# Shaping a nanobody against a multiubiquitin domain-containing protein

A phenylalanine stands out from a helix on our target, a multiubiquitin domain-containing protein from Aetokthonos hydrillicola, offering an aromatic ring for a nanobody to cover. All structures and binding outcomes here are computed predictions, not laboratory measurements.

Target sequence: MINRELPTDKADNFTEAIREEILDEIADLEEYARQGKQPPLCRGYRIRINGERYVVHTPFPTGREILQIANLNPPENYTLRLKATGQQPRKVELNEKVDLRHPGIEKFKALPRDQQEG

Starting nanobody: EVQLVESGGGLVQPGGSLRLSCAASGSLSSRIPKAWYRQAPGKGRELVAGITTGGRTFYADSVKGRFTISRDNAKNTLYLQMNSLRPEDTAVYYCAFIEIINMNLEADTYWGQGTLVTVSS

The predicted pose of the binder on its target:
């Protein structure tokens, strides 16, 4: 049986603790991908970009925002690729919103843009 | 398909003890809040005990000091140890696995079928 409402019948200590934990948790995307599980709704998401870890405070950053977090400025000078479990790396466009809760996100890689490509 | 299977209910005398179990089958995440609710005849369903993802526990005032909620995340199983049982604890007990889906605390709540606990002389 599935019910879309939280089953507690009032704002109580249990309900508030659930809210508090969601608001305080940082989900490690690589760890969720290793377990084959979808990240929960959290206040932040730990991602790996070029081997280093960063925390993103939205589940829907753009490719531009991801590059900026990694201090890769200006973002226009870089290409960004996303590696998901069982898939070849794919390009993430600068204006593309990425759903960080999508299962399987392992890491990002950013490379300087080829001058011949523009 | 997710199924919750409750067990451990029965008839017990006042002052006695029971241990309820609730095992989840299927692919439901173990990193979600879980709780026991109960419903006595003619009354609404009420929270008995809850355990958050982080392991914090909460109890209704009427059961504090007598009941203990616990879990085994590896087996995706929830427990309720009920000690010093009283006639007013008589109810159908339901386990709930609570998958929160947004920041407004809407949830996909999975319920067990219920197990009857009767406390009577």
């Amino acid at each position: 049986m599935i019910n879309r409402e939280l089953p507690t019948d009032k704002a109580d200590n249990f309900t508030e603790a659930i809210r508090e934990e969601i608001l305080d948790e940082i989900a490690d995307l690589e760890e969720y991908a290793r377990q084959g599980k979808q990240p929960p709704l959290c206040r932040g998401y730990r991602i790996r970009i070029n081997g280093e870890r960063y925390v993103v405070h939205t589940p829907f950053p753009t490719g531009r925002e991801i590059l900026q977090i990694a201090n890769l400025n200006p973002p226009e000078n870089y290409t960004l690729r996303l590696k998901a479990t069982g898939q070849q790396p794919r390009k993430v466009e600068l204006n593309e919103k990425v759903d960080l809760r999508h299962p399987g996100i392992e890491k990002f890689k950013a490379l300087p843009r080829d001058q011949q490509e523009g | 398909e997710v199924q919750l299977v409750e067990s451990g209910g029965g008839l017990v005398q006042p002052g006695g003890s029971l241990r309820l179990s609730c095992a989840a089958s299927g692919s439901l995440s173990s990193r979600i809040p879980k709780a026991w609710y109960r419903q006595a005849p003619g009354k609404g369903r009420e929270l008995v005990a809850g355990i958050t993802t982080g392991g914090r526990t909460f109890y209704a005032d009427s059961v504090k000091g007598r009941f203990t909620i616990s879990r085994d995340n590896a087996k995706n199983t929830l427990y309720l140890q009920m000690n010093s049982l009283r006639p007013e604890d008589t109810a159908v007990y339901y386990c709930a696995f609570i998958e929160i889906i947004n920041m407004n605390l809407e949830a996909d709540t999975y319920w067990g079928q219920g197990t009857l606990v009767t406390v009577s002389s």

Numbering runs sequentially along each chain, without an antibody numbering scheme. Every change is to the binder and is made on the best design so far.

At the start, binder Ala35, Leu47, Thr52, Phe58 and Ile98 surround that ring, target Phe14. Among the binding loops, CDR1 reaches target Glu25 and Tyr32, CDR2 meets Glu20 and Glu21, and CDR3 stretches from the target's N-terminus to Ile22 and Leu41.

## Trial 1: G50N+I101L+D108E

What follows from adding an amide at position 50 and making two conservative CDR3 swaps?

Prediction: Computed binding holds level. Asn50 packs against target Phe14, but binder Ala35 and Leu47 lose that ring. Leu101 and Glu108 both let go of target Arg4, while binder Glu99 gains a salt bridge to target Arg101. Gains and losses may cancel, and the starting design stays.

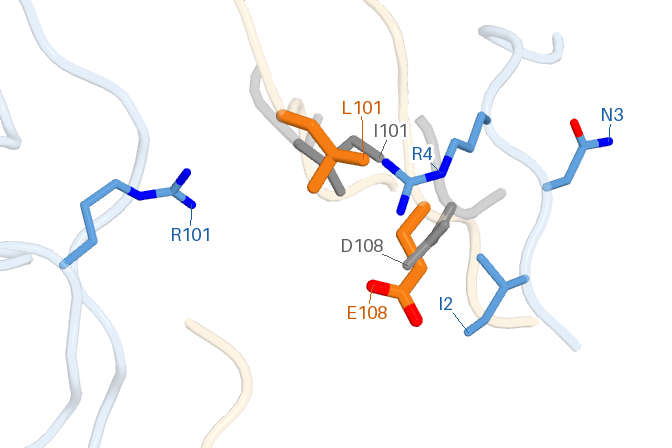
D108E and I101L near target Ile2, Asn3, Arg4 and Arg101, with old side chains gray, new ones orange and target residues blue. Each close-up shows one of several predicted models, with close polar atoms joined by dashes; some don't hold up in repeat predictions, and the text doesn't count them.

## Trial 2: R31L

What if CDR1's Arg31 becomes a hydrophobic leucine?

Prediction: The modelled interaction is about as strong, so Arg31 stays. Arginine forms a salt bridge with target Glu25 and both packs against and hydrogen-bonds to Tyr32. Leucine only grazes the target, suggesting that those contacts contribute little overall.

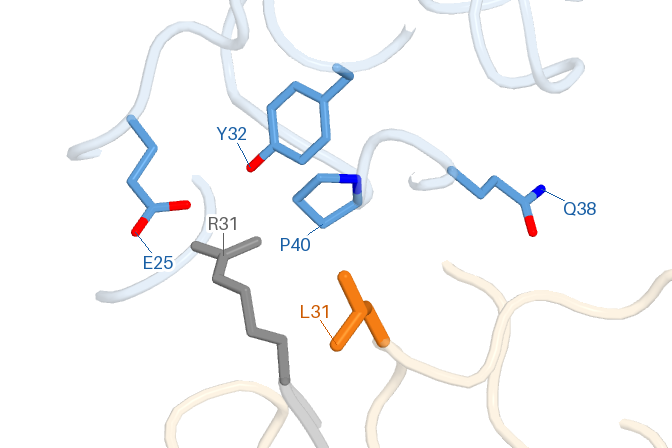
R31L with target Glu25, Tyr32, Gln38 and Pro40.

## Trial 3: S29G

How does CDR1 respond to a flexible glycine at position 29?

Prediction: Predicted affinity is similar, and the change is set aside. Ser29 has no stable target contact to lose, though the variant's placement is too uncertain to interpret.

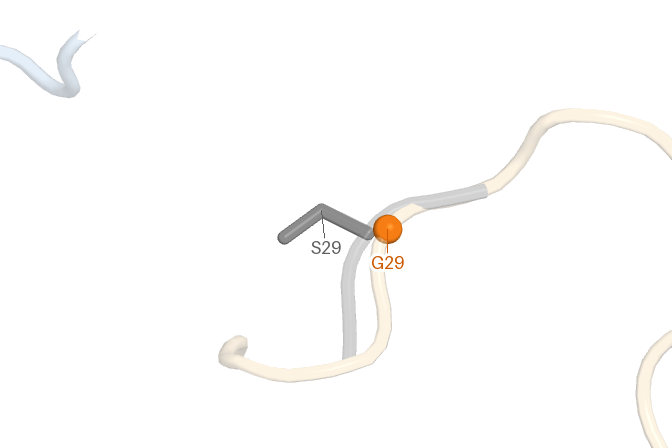
S29G, with the variant overlaid on the earlier pose and no target residue close enough to draw.

## Trial 4: T52H

What does a histidine ring do in place of CDR2's threonine?

Prediction: The variant underperforms in silico and is dropped. Thr52 fits against target Phe14, Ala17 and Glu21, hydrogen-bonding to the glutamate. Histidine may be too bulky here, but no reliable pose confirms that.

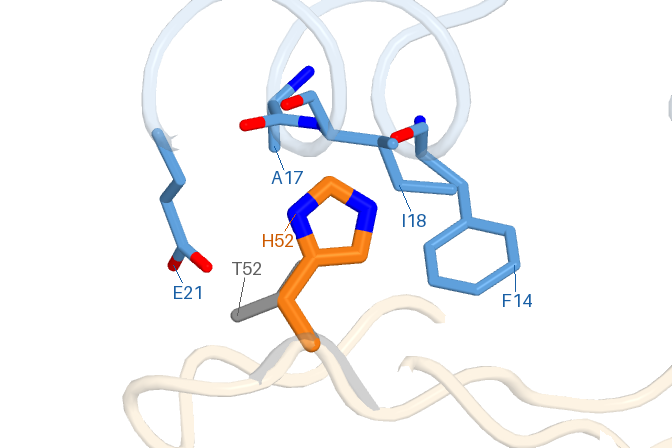
T52H overlaid on the earlier pose, with target Phe14, Ala17, Ile18 and Glu21.

## Trial 5: I101L+L105P+T109I

How does CDR3 take three changes, including a backbone-restricting proline?

Prediction: Computed binding barely moves, and none is kept. Originally, Ile101 touches target Arg4, Leu105 touches Arg19, and Thr109 meets Asn3 and Pro7. With an uncertain pose, the individual effects cannot be read.

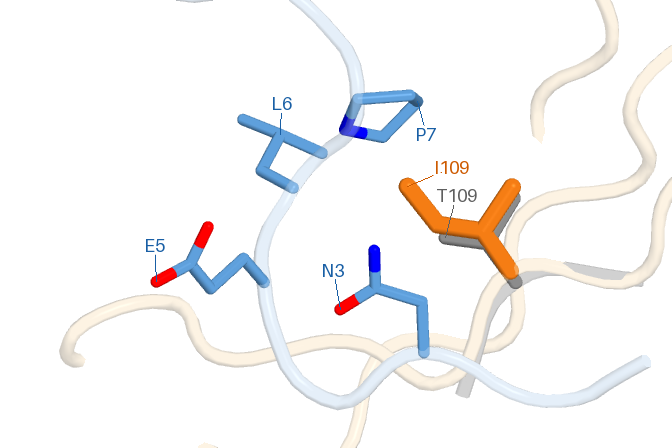
T109I overlaid on the earlier pose, with target Asn3, Glu5, Leu6 and Pro7.

## Trial 6: R31S

What about a small, polar serine at position 31?

Prediction: The variant performs comparably in silico and is not adopted. Ser31 gives up target Glu25 and Tyr32 and only brushes Arg101. The binder shifts, its Glu99 reaching target Phe60 and its Ile101 hydrogen-bonding to Thr58, while Ile100 leaves Ile22.

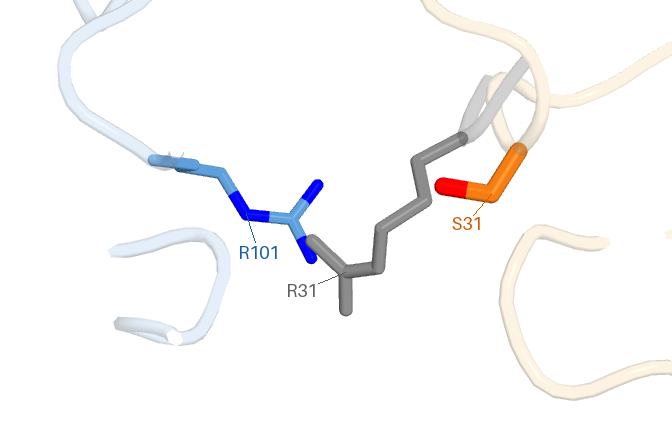
R31S near target Arg101, with the old binder overlaid on the new pose.

## Trial 7: R31K

What happens when lysine supplies the positive charge at position 31?

Prediction: Predicted affinity is essentially unchanged, so the starting design remains. Lys31 holds no steady contact, so charge alone does not preserve the bridge to target Glu25.

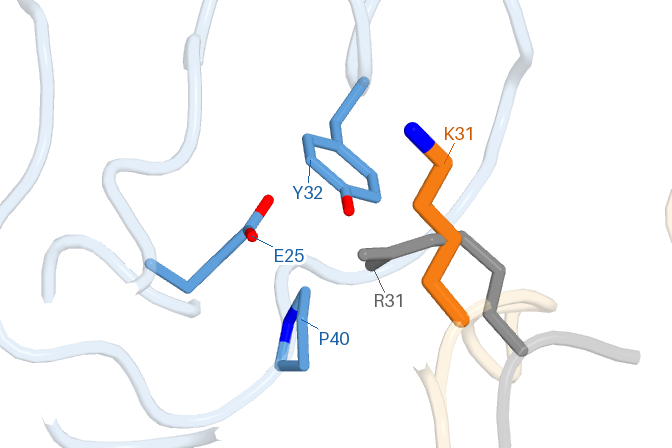
R31K with target Glu25, Tyr32 and Pro40.

## Trial 8: R31Q

How does glutamine, long and polar but neutral, fare there?

Prediction: The modelled interface improves, and R31Q is carried forward. Gln31 leaves target Glu25 and Tyr32 and merely skims Gln38 and Arg101. In the shifted pose, binder Ser29 and Glu99 pack on target Phe60, and Glu99 forms a salt bridge with Lys97. The benefit probably lies in these indirect gains, since removing arginine did not suffice in the other variants.

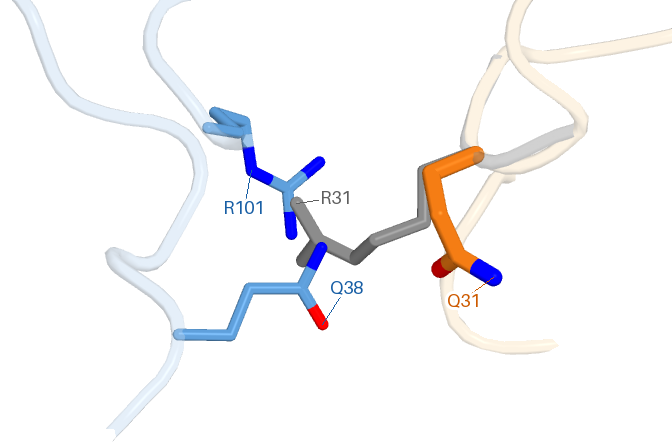
R31Q near target Gln38 and Arg101, with the old binder overlaid on the new pose.

## Trial 9: Y110L

What comes of replacing CDR3's Tyr110 with leucine?

Prediction: The modelled interaction keeps roughly its strength, and Tyr110 stays. Leucine loses the hydrogen bond to target Lys97 and finds no substitute, so that bond appears dispensable.

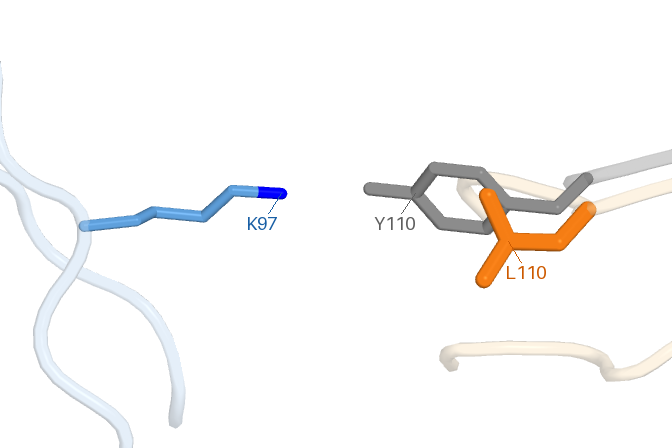
Y110L beside target Lys97.

## Trial 10: M103W

What does tryptophan do in place of CDR3's methionine?

Prediction: Computed binding goes up, and Trp103 joins the best design so far. Met103 packs on target Ile22 and Arg43. Tryptophan keeps both and adds Leu23 and Asp24. Its broad, rigid ring plausibly covers this partly hydrophobic loop better than a thin, flexible chain.

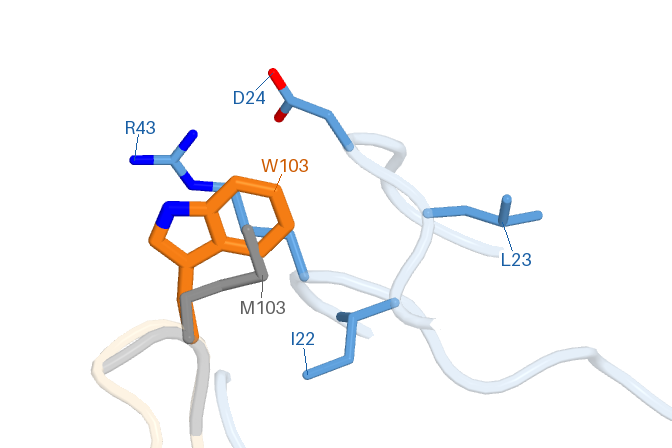
M103W with target Ile22, Leu23, Asp24 and Arg43.

## Trial 11: F58N

How does a small amide compare with CDR2's aromatic Phe58?

Prediction: The two perform about equally in silico, so Phe58 remains. Asn58 still touches target Asn13 and Phe14 but loses Ala17, while binder Thr52 picks up Ile18. A ring seems optional here.

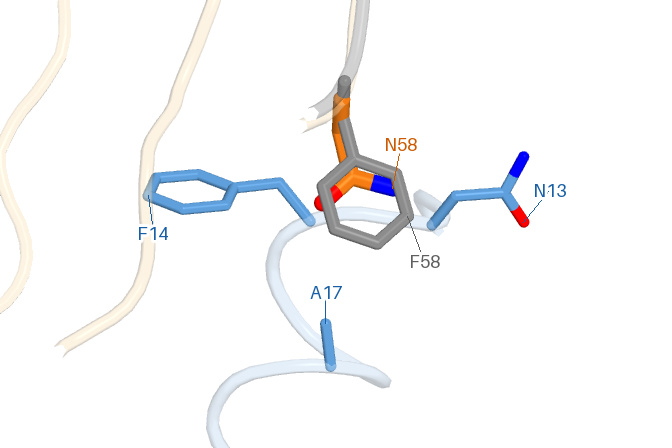
F58N with target Asn13, Phe14 and Ala17.

## Trial 12: G50A

What does one added methyl group do at CDR2 position 50?

Prediction: Predicted affinity stays about level, and glycine is retained. Ala50 packs on target Phe14, which glycine hardly reaches, but binder Ala35 loses that ring and Thr52 loses Ala17. As in the Asn50 variant, filling this space seems only to displace neighbors.

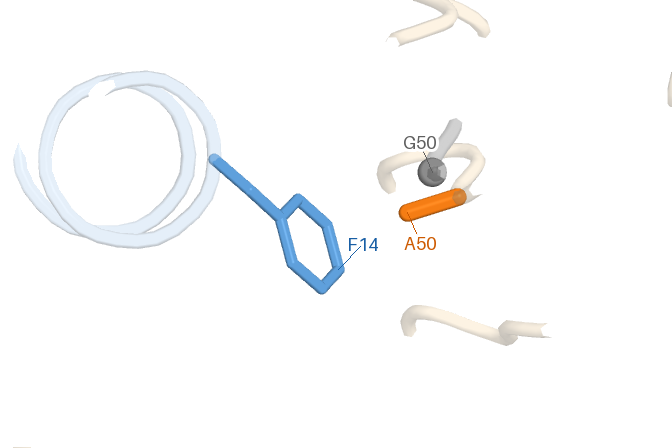
G50A beside target Phe14.

## Trial 13: W103E

What if position 103 carries glutamate, given the nearby target Arg43?

Prediction: The modelled interaction gets much weaker, and Trp103 stays. No dependable pose emerges. Glutamate probably cannot replace the ring's packing on target Ile22 and Leu23, and its charge may be unwelcome near Asp24.

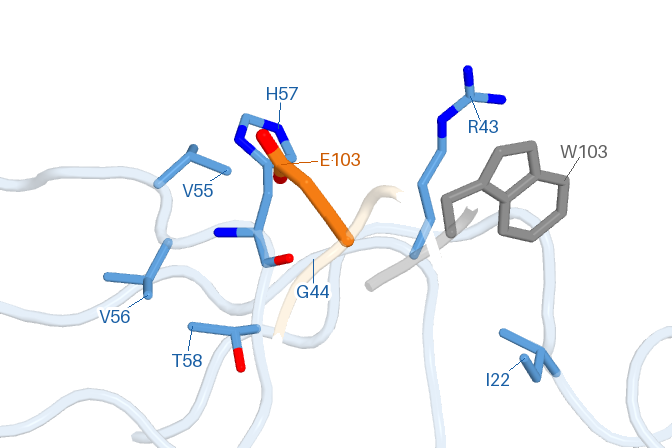
W103E overlaid on the earlier pose, with target Ile22, Arg43, His57 and Thr58.

## Trial 14: I101L

What does moving a side-chain branch at CDR3 position 101 do on its own?

Prediction: Predicted affinity is higher, and Leu101 is kept. It retains the backbone hydrogen bond to target Thr58 and loses packing on Arg4, while binder Trp103 gains a backbone hydrogen bond to target Arg19. Leucine may let the loop settle differently. It brought no net gain in trials 1 and 5, but had other companions and an earlier background there.

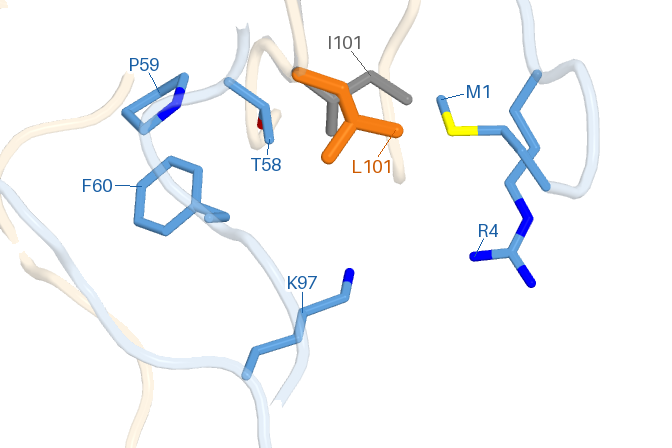
I101L with target Arg4, Thr58, Pro59, Phe60 and Lys97.

## Trial 15: T109F

How does phenylalanine suit CDR3 position 109?

Prediction: The modelled interface deteriorates, so Thr109 stays. Phenylalanine extends threonine's contact with target Pro7 to Glu5 and Leu6, but the binder's framework Trp111 loses Pro7. The ring may displace a more useful neighbor.

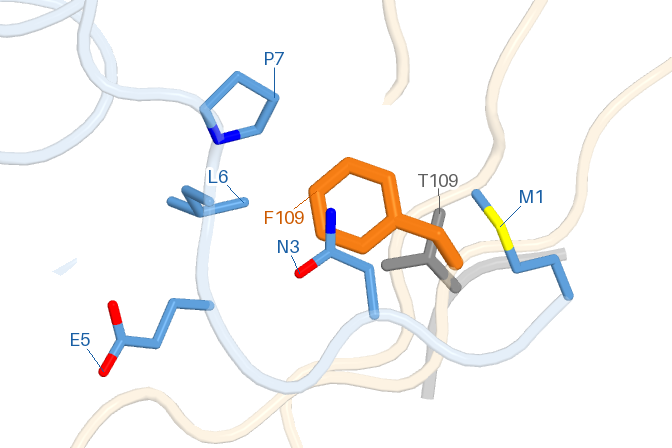
T109F with target Asn3, Glu5, Leu6 and Pro7.

## Trial 16: E99D

What happens when CDR3's Glu99 is shortened by one carbon?

Prediction: Computed binding goes down sharply, and the change is discarded. Glutamate lies against target Phe60 while pairing with Lys97. Aspartate keeps the charge but may lack the reach for both jobs, although its pose is too uncertain to tell.

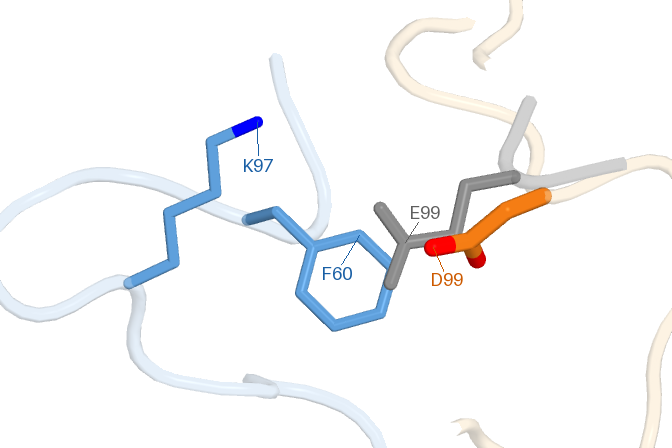
E99D with target Phe60 and Lys97.

## Trial 17: S29G+T53S+F58N

How do three smaller side chains in CDR1 and CDR2 act together?

Prediction: This variant outperforms the best design so far in silico, and all three changes are carried forward. Ser53 keeps the backbone hydrogen bond to target Glu21 and adds a hydrogen bond to Arg101. Gly29 gives up serine's hold on target Phe60 and Asp99, Asn58 loses Ala17, and binder Ile100 gains Leu41. S29G and F58N were neutral on earlier designs and T53S is untested alone, so no single change can take the credit.

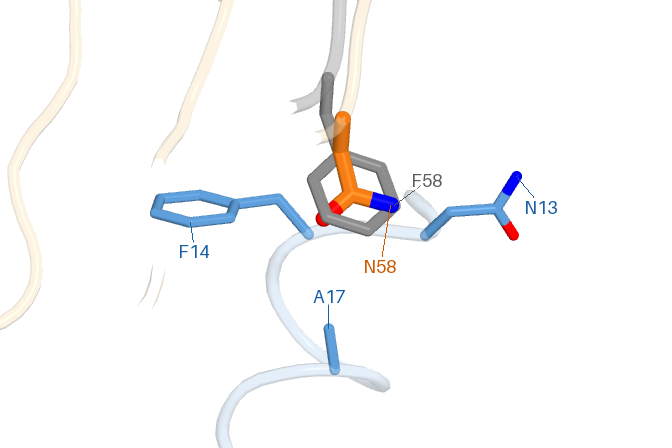
F58N with target Asn13, Phe14 and Ala17.

## Trial 18: G29R

What does arginine do at position 29, near target Asp99?

Prediction: Predicted affinity is far lower, and Gly29 remains. Arg29 forms a salt bridge with target Asp99 and packs on Phe60, but brings its positive charge close to target Arg101. Binder Gln31 and Ser53 both lose their hydrogen bonds to that arginine. Repulsion and crowding likely outweigh the bridge and new CDR3 bonds to the target's N-terminus.

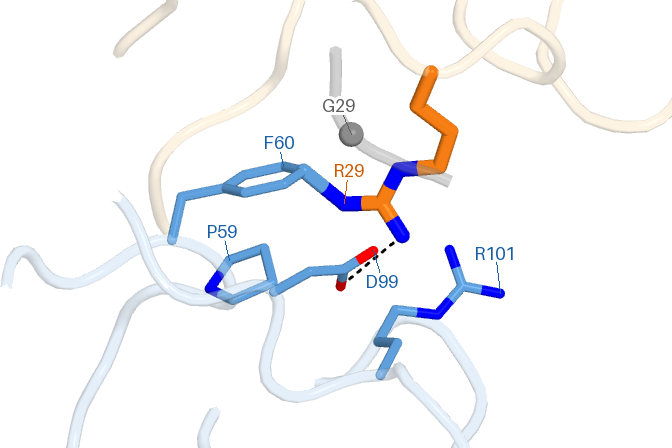
G29R with target Pro59, Phe60, Asp99 and Arg101.

## Trial 19: R56H

How does histidine compare with CDR2's Arg56?

Prediction: Computed binding is much the same, and Arg56 stays. Histidine trades packing on target Ala17 and a salt bridge with Glu20 for contact with Glu21, suggesting that the bridge is not essential.

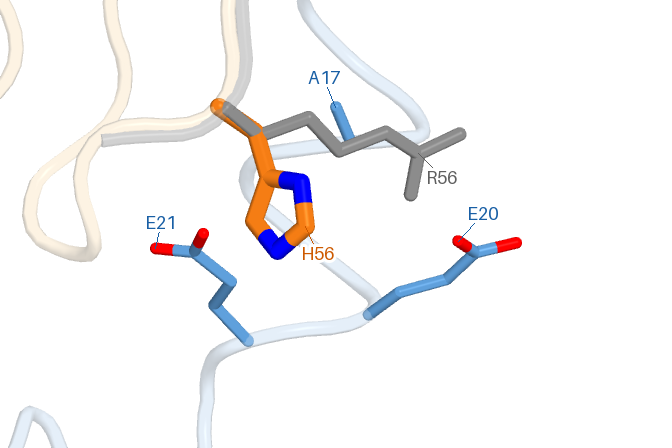
R56H with target Ala17, Glu20 and Glu21.

## What this target wants from a binder

The best design overall comes from trial 17 and carries S29G+R31Q+T53S+F58N+I101L+M103W. It far outperforms the start in silico, with moderate confidence in its modelled interface.

Final nanobody: EVQLVESGGGLVQPGGSLRLSCAASGSLGSQIPKAWYRQAPGKGRELVAGITSGGRTNYADSVKGRFTISRDNAKNTLYLQMNSLRPEDTAVYYCAFIEILNWNLEADTYWGQGTLVTVSS

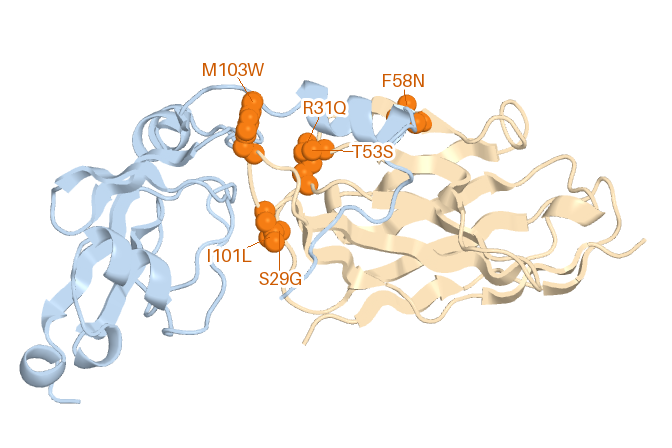
The final complex, with the target pale blue, the binder pale orange and side chains that differ from the start as orange spheres.

The predictions favor a broad aromatic side chain at binder position 103, covering target Ile22, Leu23, Asp24 and Arg43, and a full-length glutamate at 99, spanning target Phe60 and Lys97. Along the target's helix, they favor compact Thr52 against Phe14, with CDR2 hydrogen bonds to Glu21. Near target Arg101, the preferred set is uncharged: Gly29, Gln31 and Ser53, though only glutamine shows a benefit alone. Leucine suits binder position 101, and a modest side chain at 109 leaves Trp111 on target Pro7.

The predictions argue against large rings at binder positions 52 and 109, glutamate at 103, a shortened acid at 99 and arginine at 29. Positions 50, 56, 58 and 110 tolerate the replacements tried. Throughout, a new contact is best judged alongside what its neighbors lose.